The target is the bacterial large ribosomal subunit protein uL18. The site is a face of its beta sheet, together with the neighboring loops and a little of one helix.

Target sequence: MKNKKLLKKELRKKRIRSKIQGSDKKPRLSVYRSSKHIYAQVINDSKSETLVSVNDREVKDEKKRSKMEIALESGKIIAQKAIKQKIHEVVFDRNGNKYHGRVKALAEGAREGGLKF

The starting binder is a helical minibinder of 89 residues: HHHHEDNHELRRRVQRLFQRLLRLFQEIKQEAEKKKKKKKKKKKRKKAEDMMDFLILMYPKYAGKNPRSKRRFLRIMQRAFREMQKLAQ

Co-folded model of the target and the binder:
């Protein structure tokens, strides 16, 4: 019992320790995906600061866009916001999601919008 | 502390707690995908997902605003964090 709890705690610590970090020069593009939504932030981890973000609700929805199209457009939007802040390179953090589906679409939109990663 | 912290300190605390919530959600999600205990774990994952979706919706409303709004959001996140810890058990 004690040994099992301690082992679980150590495995959690290892996952947390292997997280992707961004910096002043190359901030982290962090993607959150739920079954319903996609959200992204560009984060300066050194300063614990979100520099720009996008919520999928910012995508104009008047055109019957699929969730994939919304994710792609969200990527373009956050890239445009980042470039306005003179951020051209980021480290991509998929937050444990597979590089697939909406996460991939957001990344591709961000690349189309001018971000390098 | 939880008193009248300056805006910069509050911003850092908000961002750090939000990232801790994201990581805790990832643990809950991964546990829900392990094997055999699907029904209970699926409900726990769904609860955690709804909490995270709500926090994400509220983030730009409170986290980028004045110190009062940041303190309120911090309290909301602290409650959500405690609930997610229970779901992770």
């Amino acid at each position: 019992m004690k040994n099992k709890k301690l082992l679980k705690k150590e495995l959690r610590k290892k996952r947390i320790r292997s997280k992707i970090q961004g910096s002043d020069k190359k901030p982290r593009l962090s993607v959150y995906r739920s079954s319903k939504h996609i959200y992204a932030q560009v984060i300066n981890d050194s300063k614990s600061e979100t520099l720009v973000s996008v919520n999928d609700r910012e995508v104009k929805d008047e055109k019957k866009r699929s969730k994939m199209e919304i994710a792609l457009e969200s990527g373009k939007i956050i890239a445009q916001k980042a470039i306005k802040q003179k951020i051209h390179e980021v480290v991509f953090d998929r937050n444990g999601n597979k590089y697939h589906g909406r996460v991939k679409a957001l990344a591709e939109g961000a690349r189309e919008g001018g971000l390098k990663f | 502390h939880h008193h009248h912290e300056d805006n910069h300190e509050l911003r850092r605390r908000v961002q750090r707690l939000f990232q801790r919530l994201l990581r805790l959600f990832q643990e809950i999600k991964q546990e829900a995908e392990k094997k055999k205990k699907k029904k209970k774990k699926k409900k726990k994952r769904k609860k955690a997902e709804d909490m995270m979706d709500f926090l994400i919706l509220m983030y730009p409303k409170y986290a980028g605003k004045n110190p009062r709004s940041k303190r309120r959001f911090l309290r909301i996140m602290q409650r959500a964090f405690r609930e997610m810890q229970k779901l992770a058990q």

Every structure and every effect on binding described here is computed, not measured. Each mutant carries one or more swaps in the binder and is compared with the template, the best design up to that point.

## Mutant 1

Q: Binder R23 lies against the like-charged target K19, F25 against target Y32, and L57 against target R57. Is predicted binding enhanced by R23Q, F25Y and L57F?

A: No, it is essentially unaltered, and the template stays. Q23 leaves the target, while Y25 and F57 keep the old partners. Any relief of charge repulsion brings no net gain.

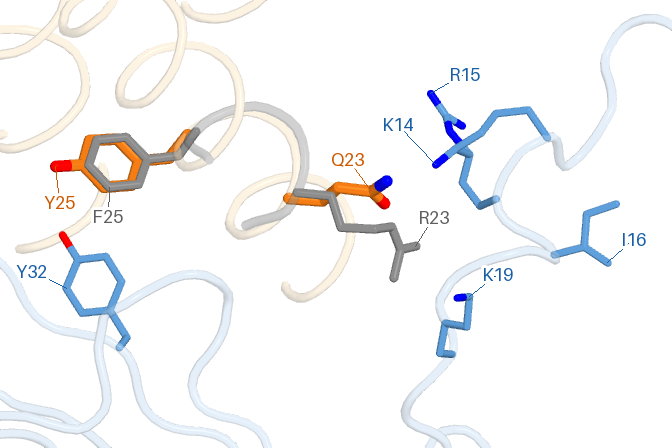
R23Q and F25Y near target K19 and Y32, with old side chains gray, new ones orange and target residues blue. The close-ups each come from a single predicted structure, whose polar contacts are dashed; a bond that most other predictions lack is treated as absent in the text.

## Mutant 2

Q: Binder E49, in helix 2, rests on target S34 and S35 and hydrogen bonds to the side chain and backbone of S35. Does E49L reduce predicted affinity?

A: Yes, it seems to fall sharply, so the swap is dropped. No reliable pose emerges. Leucine's side chain cannot accept hydrogen bonds, which probably leaves this polar loop without its partner.

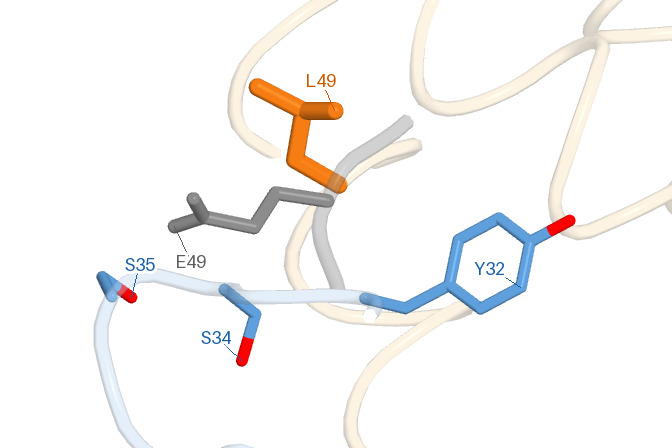
E49L beside target Y32, S34 and S35.

## Mutant 3

Q: Binder F18, in helix 1, packs against target Y39 and Q41. Is F18Y bad news for predicted binding?

A: Yes, binding suffers, and the template stands. The binder's placement becomes uncertain. The added hydroxyl may find neither room nor a partner against the sheet.

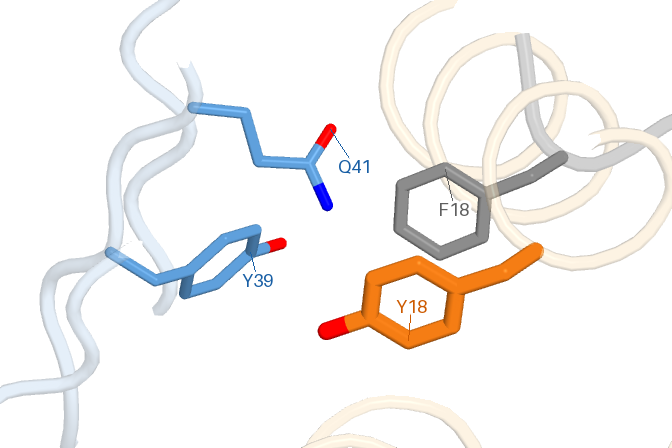
F18Y beside target Y39 and Q41.

## Mutant 4

Q: Binder Q15, in helix 1, touches target S48 and hydrogen bonds to target T50. Can you tell me whether Q15D weakens or strengthens the modelled grip?

A: It strengthens it, and this becomes the template. D15 hydrogen bonds to the backbone of target T50, a job that plausibly suits a short carboxylate. Elsewhere, binder R16 meets target S48, binder Q19 meets target I43, and binder K29 bonds to the backbone of target R33.

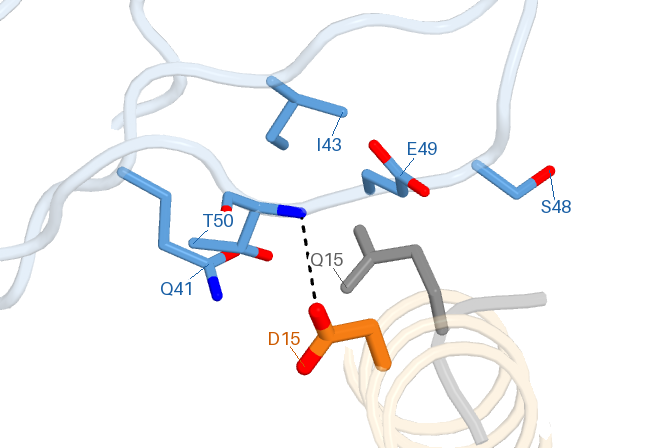
Q15D beside target S48, E49 and T50.

## Mutant 5

Q: Binder F18 still sits on target Y39 and Q41, and F25 on target Y32. Is computed binding enhanced by F18Y with F25Y?

A: No, it is greatly diminished, with no dependable pose, and neither swap is kept. F18Y is the likelier cause, since it hurt alone and F25Y was tolerated in mutant 1.

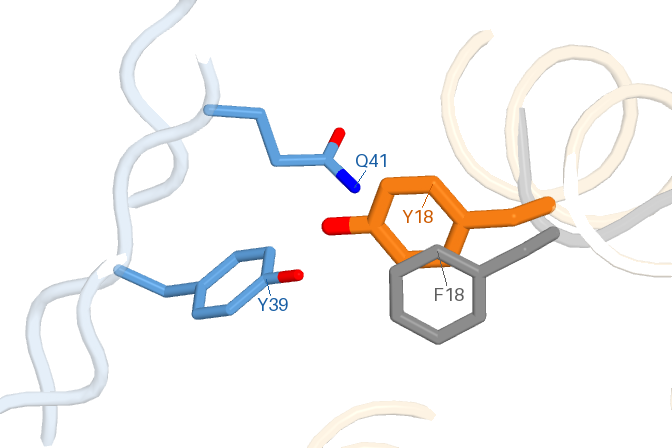
F18Y near target Y39 and Q41, with the mutant laid onto the earlier design's pose.

## Mutant 6

Q: Binder Q19 hydrogen bonds to target Q41 and T50, K29 to target R33 and N97, and D53 to target Y32 and S34. Do Q19Y, K29Y and D53Y reduce predicted affinity?

A: Yes, it seems to drop steeply, so the template is unchanged. The complex has no trustworthy arrangement. Three bulky rings probably disrupt these polar links, though their shares cannot be separated.

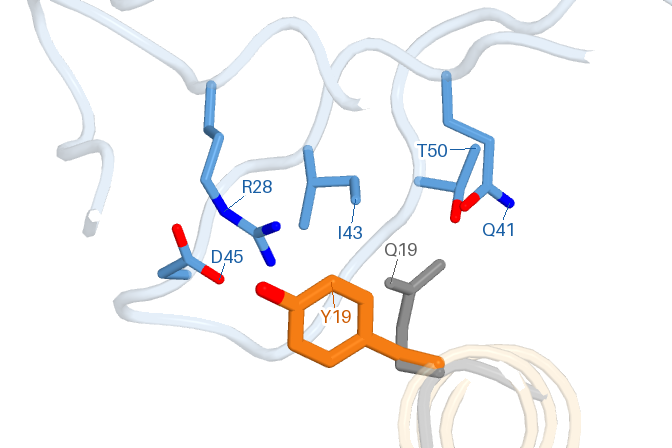
Q19Y near target Q41, I43 and T50, with the mutant laid onto the earlier design's pose.

## Mutant 7

Q: Binder Q30 grazes target N95 and G96, K34 has no steady partner, and Y59 brushes target Y39, T50 and S53. Are Q30I, K34Q and Y59E bad news for modelled binding?

A: No, the news is neutral, and the template stays. I30 packs against target I16, Q34 just reaches target K9, and E59 makes no lasting contact. Binder K29 loses its bond to target R33. Small gains and losses may cancel.

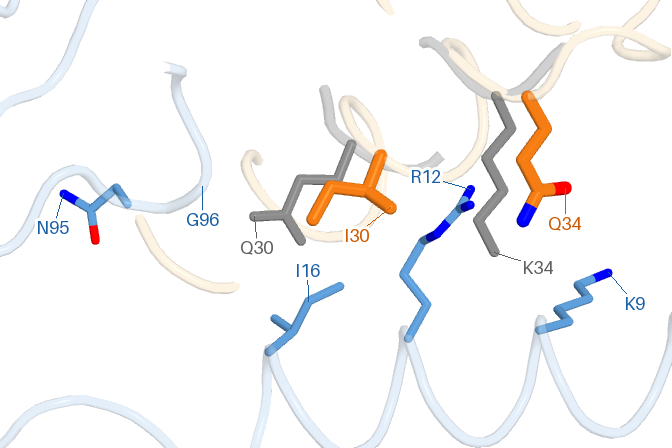
Q30I and K34Q near target K9, I16, N95 and G96.

## Mutant 8

Q: Binder L22, in helix 1, lies against target Y32. Would L22Q weaken or strengthen the predicted grip?

A: It weakens it greatly and is not kept. Q22 stays on target Y32 and hydrogen bonds to it and to target Q41. However, binder D53 and M52 lose their contacts with that tyrosine, and binder Q19 loses its bond to target Q41. In this template, the new amide seems to compete with its neighbors for partners.

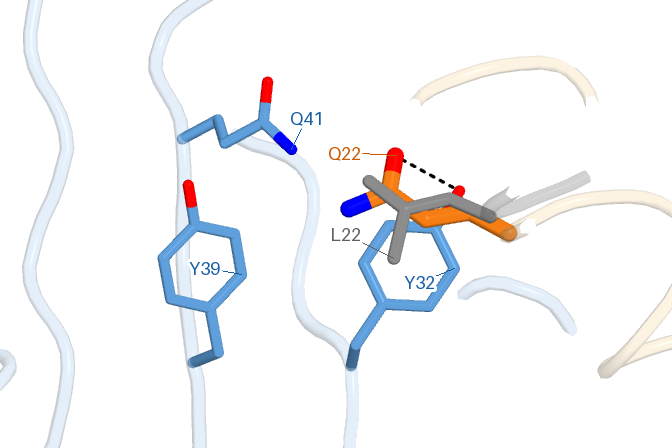
L22Q beside target Y32, Y39 and Q41.

## Mutant 9

Q: Binder E49 holds target S34 and S35, while binder L57 leans on target R57. Is predicted binding enhanced by E49V with L57K?

A: No, it is much diminished, and both swaps are discarded. No convincing pose is found. Valine, like leucine, lacks a polar tip for the serines, and lysine may add repulsion from the target's arginine.

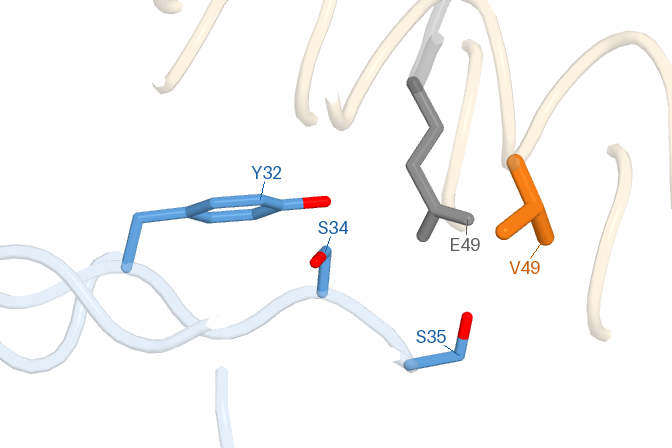
E49V beside target Y32, S34 and S35.

## Mutant 10

Q: Binder F18 packs against target Y39 and Q41, while P60, in helix 2, has no steady contact. Do F18L and P60T reduce computed affinity?

A: No, affinity seems to increase, and both enter the template. T60 touches and hydrogen bonds to target N55. L18 only skims the old partners, and binder Y59 settles on target Y39. The new bond, or losing a proline from the helix, could explain the gain, but neither swap is tested alone.

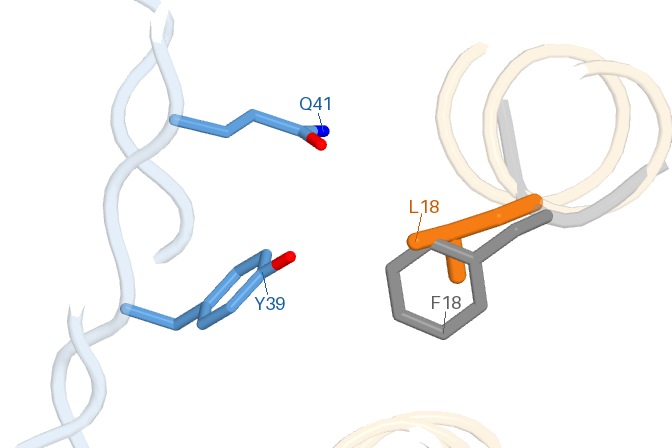
F18L beside target Y39 and Q41.

## Mutant 11

Q: Binder Q30 now has no steady partner, and E49 touches target S34 and bonds to target S35. Are Q30V and E49D bad news for predicted binding?

A: Yes, binding suffers badly, and the template stands. V30 makes no lasting contact. D49 still bonds to target S35, but the pose shifts: binder M52 and D53 lose target Y32, and binder D15 loses its backbone bond to target T50. The shorter acid may reach the loop only by pulling the binder out of place.

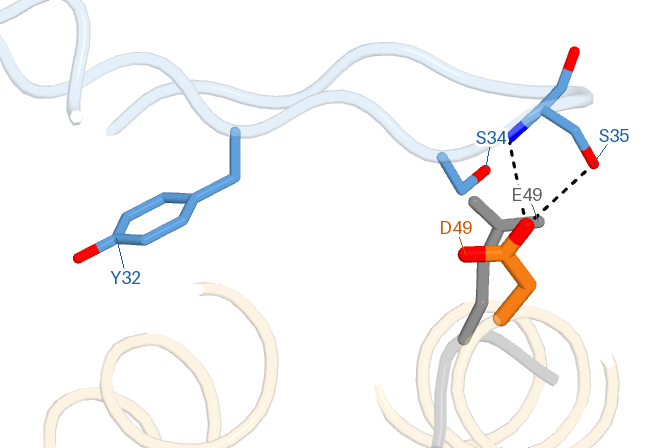
E49D beside target Y32, S34 and S35.

## Mutant 12

Q: Binder F25 touches target Y32, and D53, in helix 2, bonds to target Y32 and S34 while resting on target H37. Can you say whether F25W with D53A weakens or strengthens the modelled grip?

A: The pair weakens it severely and is dropped. The binding pose is unresolved. Alanine cannot make the aspartate's bonds, and tryptophan may crowd the same target tyrosine.

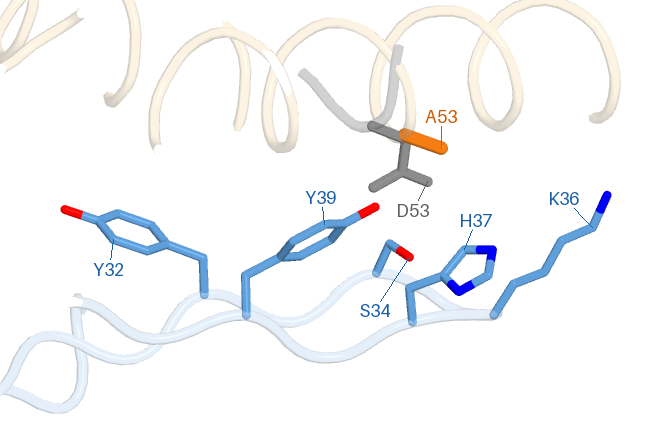
D53A beside target Y32, S34 and H37.

## Mutant 13

Q: Binder D15 bonds to the backbone of target T50, F25 rests on target Y32, and R45 lies near the like-charged target R33. Is predicted binding enhanced by D15E, F25K and R45D?

A: No, it is strongly diminished, without a credible pose, so the template stays. Any benefit from reversing the charge at binder position 45 is outweighed, perhaps by the longer acid at 15 or the lost ring at 25.

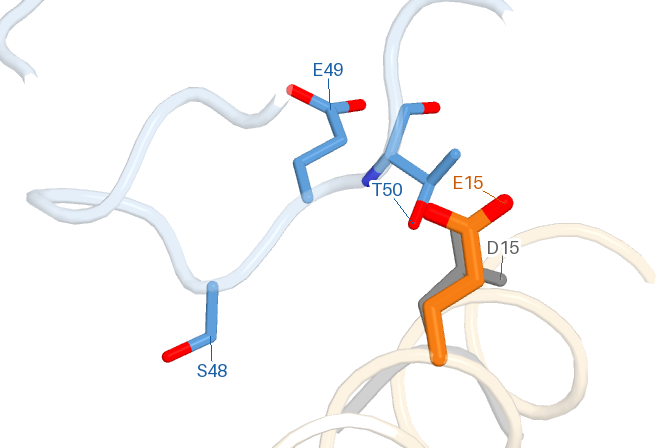
D15E near target S48, E49 and T50, with the mutant laid onto the earlier design's pose.

## Mutant 14

Q: Binder E31 has no steady contact, E49 engages target S34 and S35, and Y59 lies on target Y39. Do E31I, E49W and Y59W reduce computed affinity?

A: Yes, it seems to plunge, and none is kept. The binder cannot be placed with confidence. Losing the glutamate at binder position 49 could be enough, as mutant 2 suggests, though the other swaps may contribute.

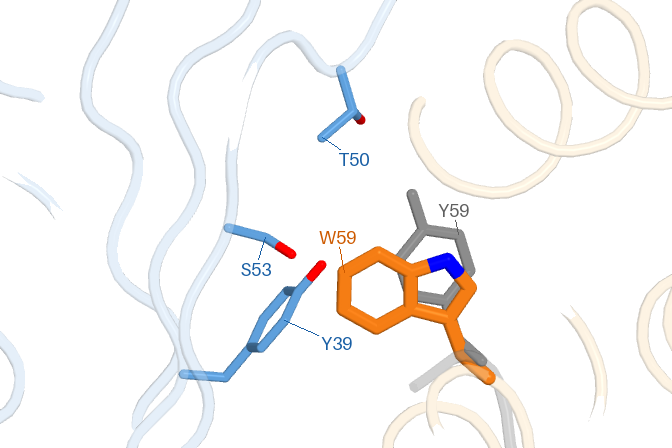
Y59W near target Y39, T50 and S53, with the mutant laid onto the earlier design's pose.

## Mutant 15

Q: Binder F25 and D53 both contact target Y32, and binder L57 touches target R57. Are F25I, D53Q and L57E bad news for predicted binding?

A: Yes, binding suffers heavily, and the template is unchanged. No reliable complex emerges. Glutamate might pair with the target's arginine, but disturbing two partners of its tyrosine probably costs more.

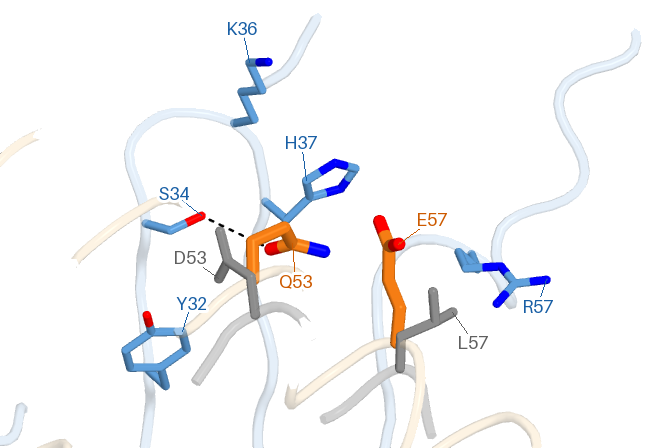
D53Q and L57E near target Y32, S34, H37 and R57.

## Mutant 16

Q: Binder F25 sits on target Y32, Q26 sits on target N95, and Y62 has no steady contact. Would F25Y, Q26N and Y62M weaken or strengthen the computed grip?

A: They strengthen it, and all three join the template. Y25 keeps the ring contact, N26 only brushes target N95, and M62 has no lasting partner. Binder D15 gains contact with target E49, and binder Q19 bonds to target R28. The swapped residues' own contacts do not explain the gain.

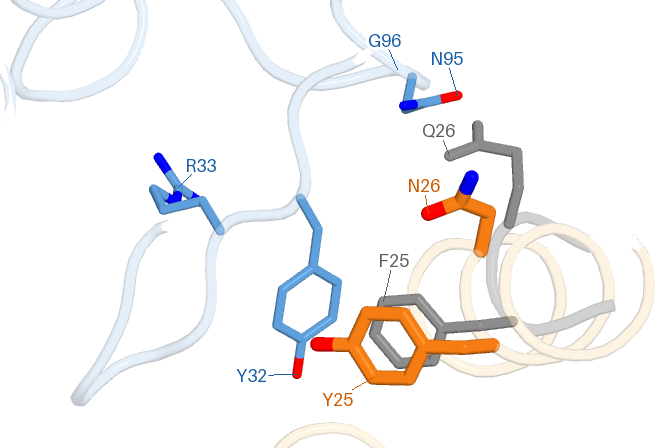
Q26N and F25Y near target Y32, R33, N95 and G96.

## Mutant 17

Q: Binder R11 now bonds to the backbone of target T50, L22 packs against target Y32, and K35, in a loop, has no steady partner. Is predicted binding enhanced by R11K, L22Q and K35H?

A: Yes, it is enhanced, and this becomes the template. K11 keeps the backbone bond, H35 makes no lasting contact, and binder Q19 loses its bond to target R28. Q22 lies against target Y32 and N95, without the hydrogen bonds it made in mutant 8. The changed surroundings may let it fit without displacing its neighbors, although the credit could belong to the other swaps.

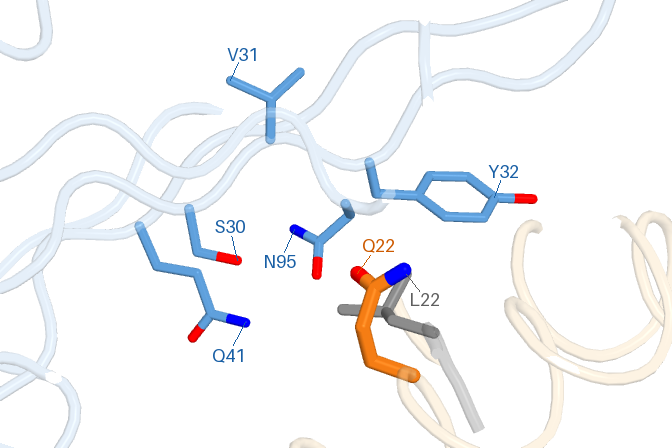
L22Q beside target Y32, Q41 and N95.

## Mutant 18

Q: Binder Q19 rests on target I43, K29 bonds to target N97 and the backbone of target N95, and E83, in helix 3, has no steady contact. Do Q19L, K29Q and E83R reduce modelled affinity?

A: Yes, it seems to decrease, so the template stays. L19 touches target I43 and S48, but Q29 and R83 have no lasting partners, and binder Q22 leaves target N95. Losing the lysine's hold on that loop is a plausible cause.

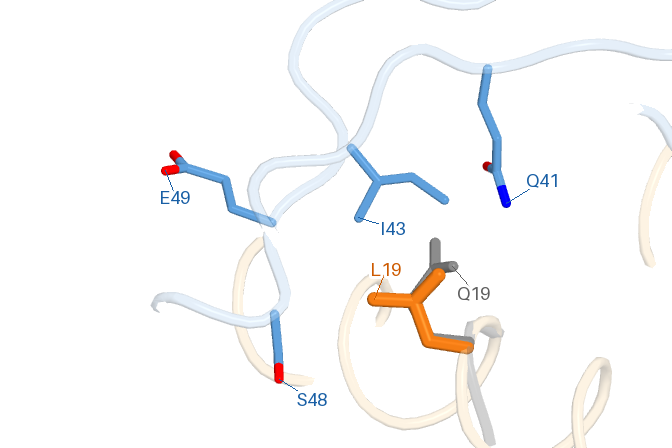
Q19L near target I43 and S48, with the old binder laid onto the new pose.

## Mutant 19

Q: Binder Y59 lightly touches target Y39, T50 and S53. Is Y59F bad news for predicted binding?

A: Yes, binding suffers, and the swap is dropped. F59 packs against target Y39 and Q41, and the pose shifts. Binder K11 and D15 both lose their bonds to the backbone of target T50, although K11 finds new ones. Since glutamate was tolerated here in mutant 7, the trouble may be a nonpolar ring favoring a different seating.

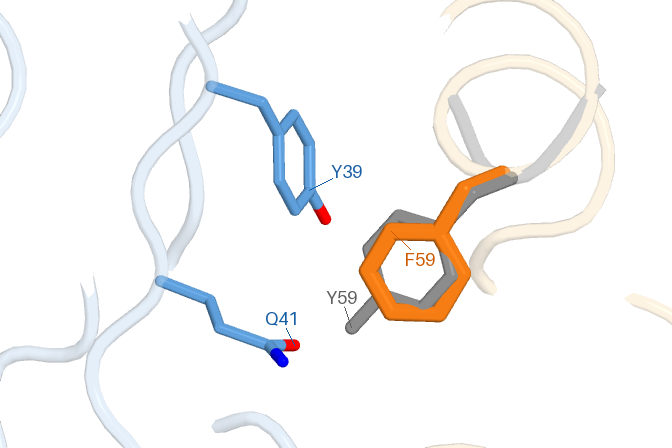
Y59F near target Y39 and Q41, with the old binder laid onto the new pose.

## What this target wants

The best design is mutant 17, which carries R11K, Q15D, F18L, L22Q, F25Y, Q26N, K35H, P60T and Y62M. It has a confidently modelled interface and is predicted to bind far better than the starting binder.

Its sequence is: HHHHEDNHELKRRVDRLLQRLQRLYNEIKQEAEKHKKKKKKKKKRKKAEDMMDFLILMYTKMAGKNPRSKRRFLRIMQRAFREMQKLAQ

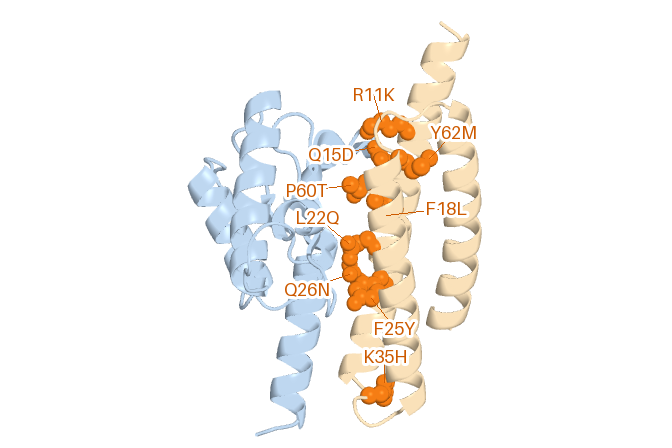
The whole final complex, with the target pale blue, the binder pale orange and side chains that differ from the start as orange spheres.

The predictions favor a binder that surrounds target Y32. Binder Q22, Y25, M52 and I56 pack against it, while D53 hydrogen bonds to it and to target S34. Position 25 does well with phenylalanine or tyrosine, and position 53 with aspartate, though alternatives there appear only alongside other swaps. Glutamine at 22 depends on its context.

Around this center, the predictions favor polar side chains of the right length. These are glutamate at binder position 49 for target S34 and S35, and aspartate at 15, beside K11, for the backbone of target T50. Lysine at 29 holds target N95 and N97, and threonine at 60 reaches target N55.

The computed outcomes argue against a hydrophobic or shortened side chain at binder position 49, tyrosine at 18 and phenylalanine at 59. They also warn against new contacts that cost the binder its hydrogen bonds to target Y32 or the backbone of target T50.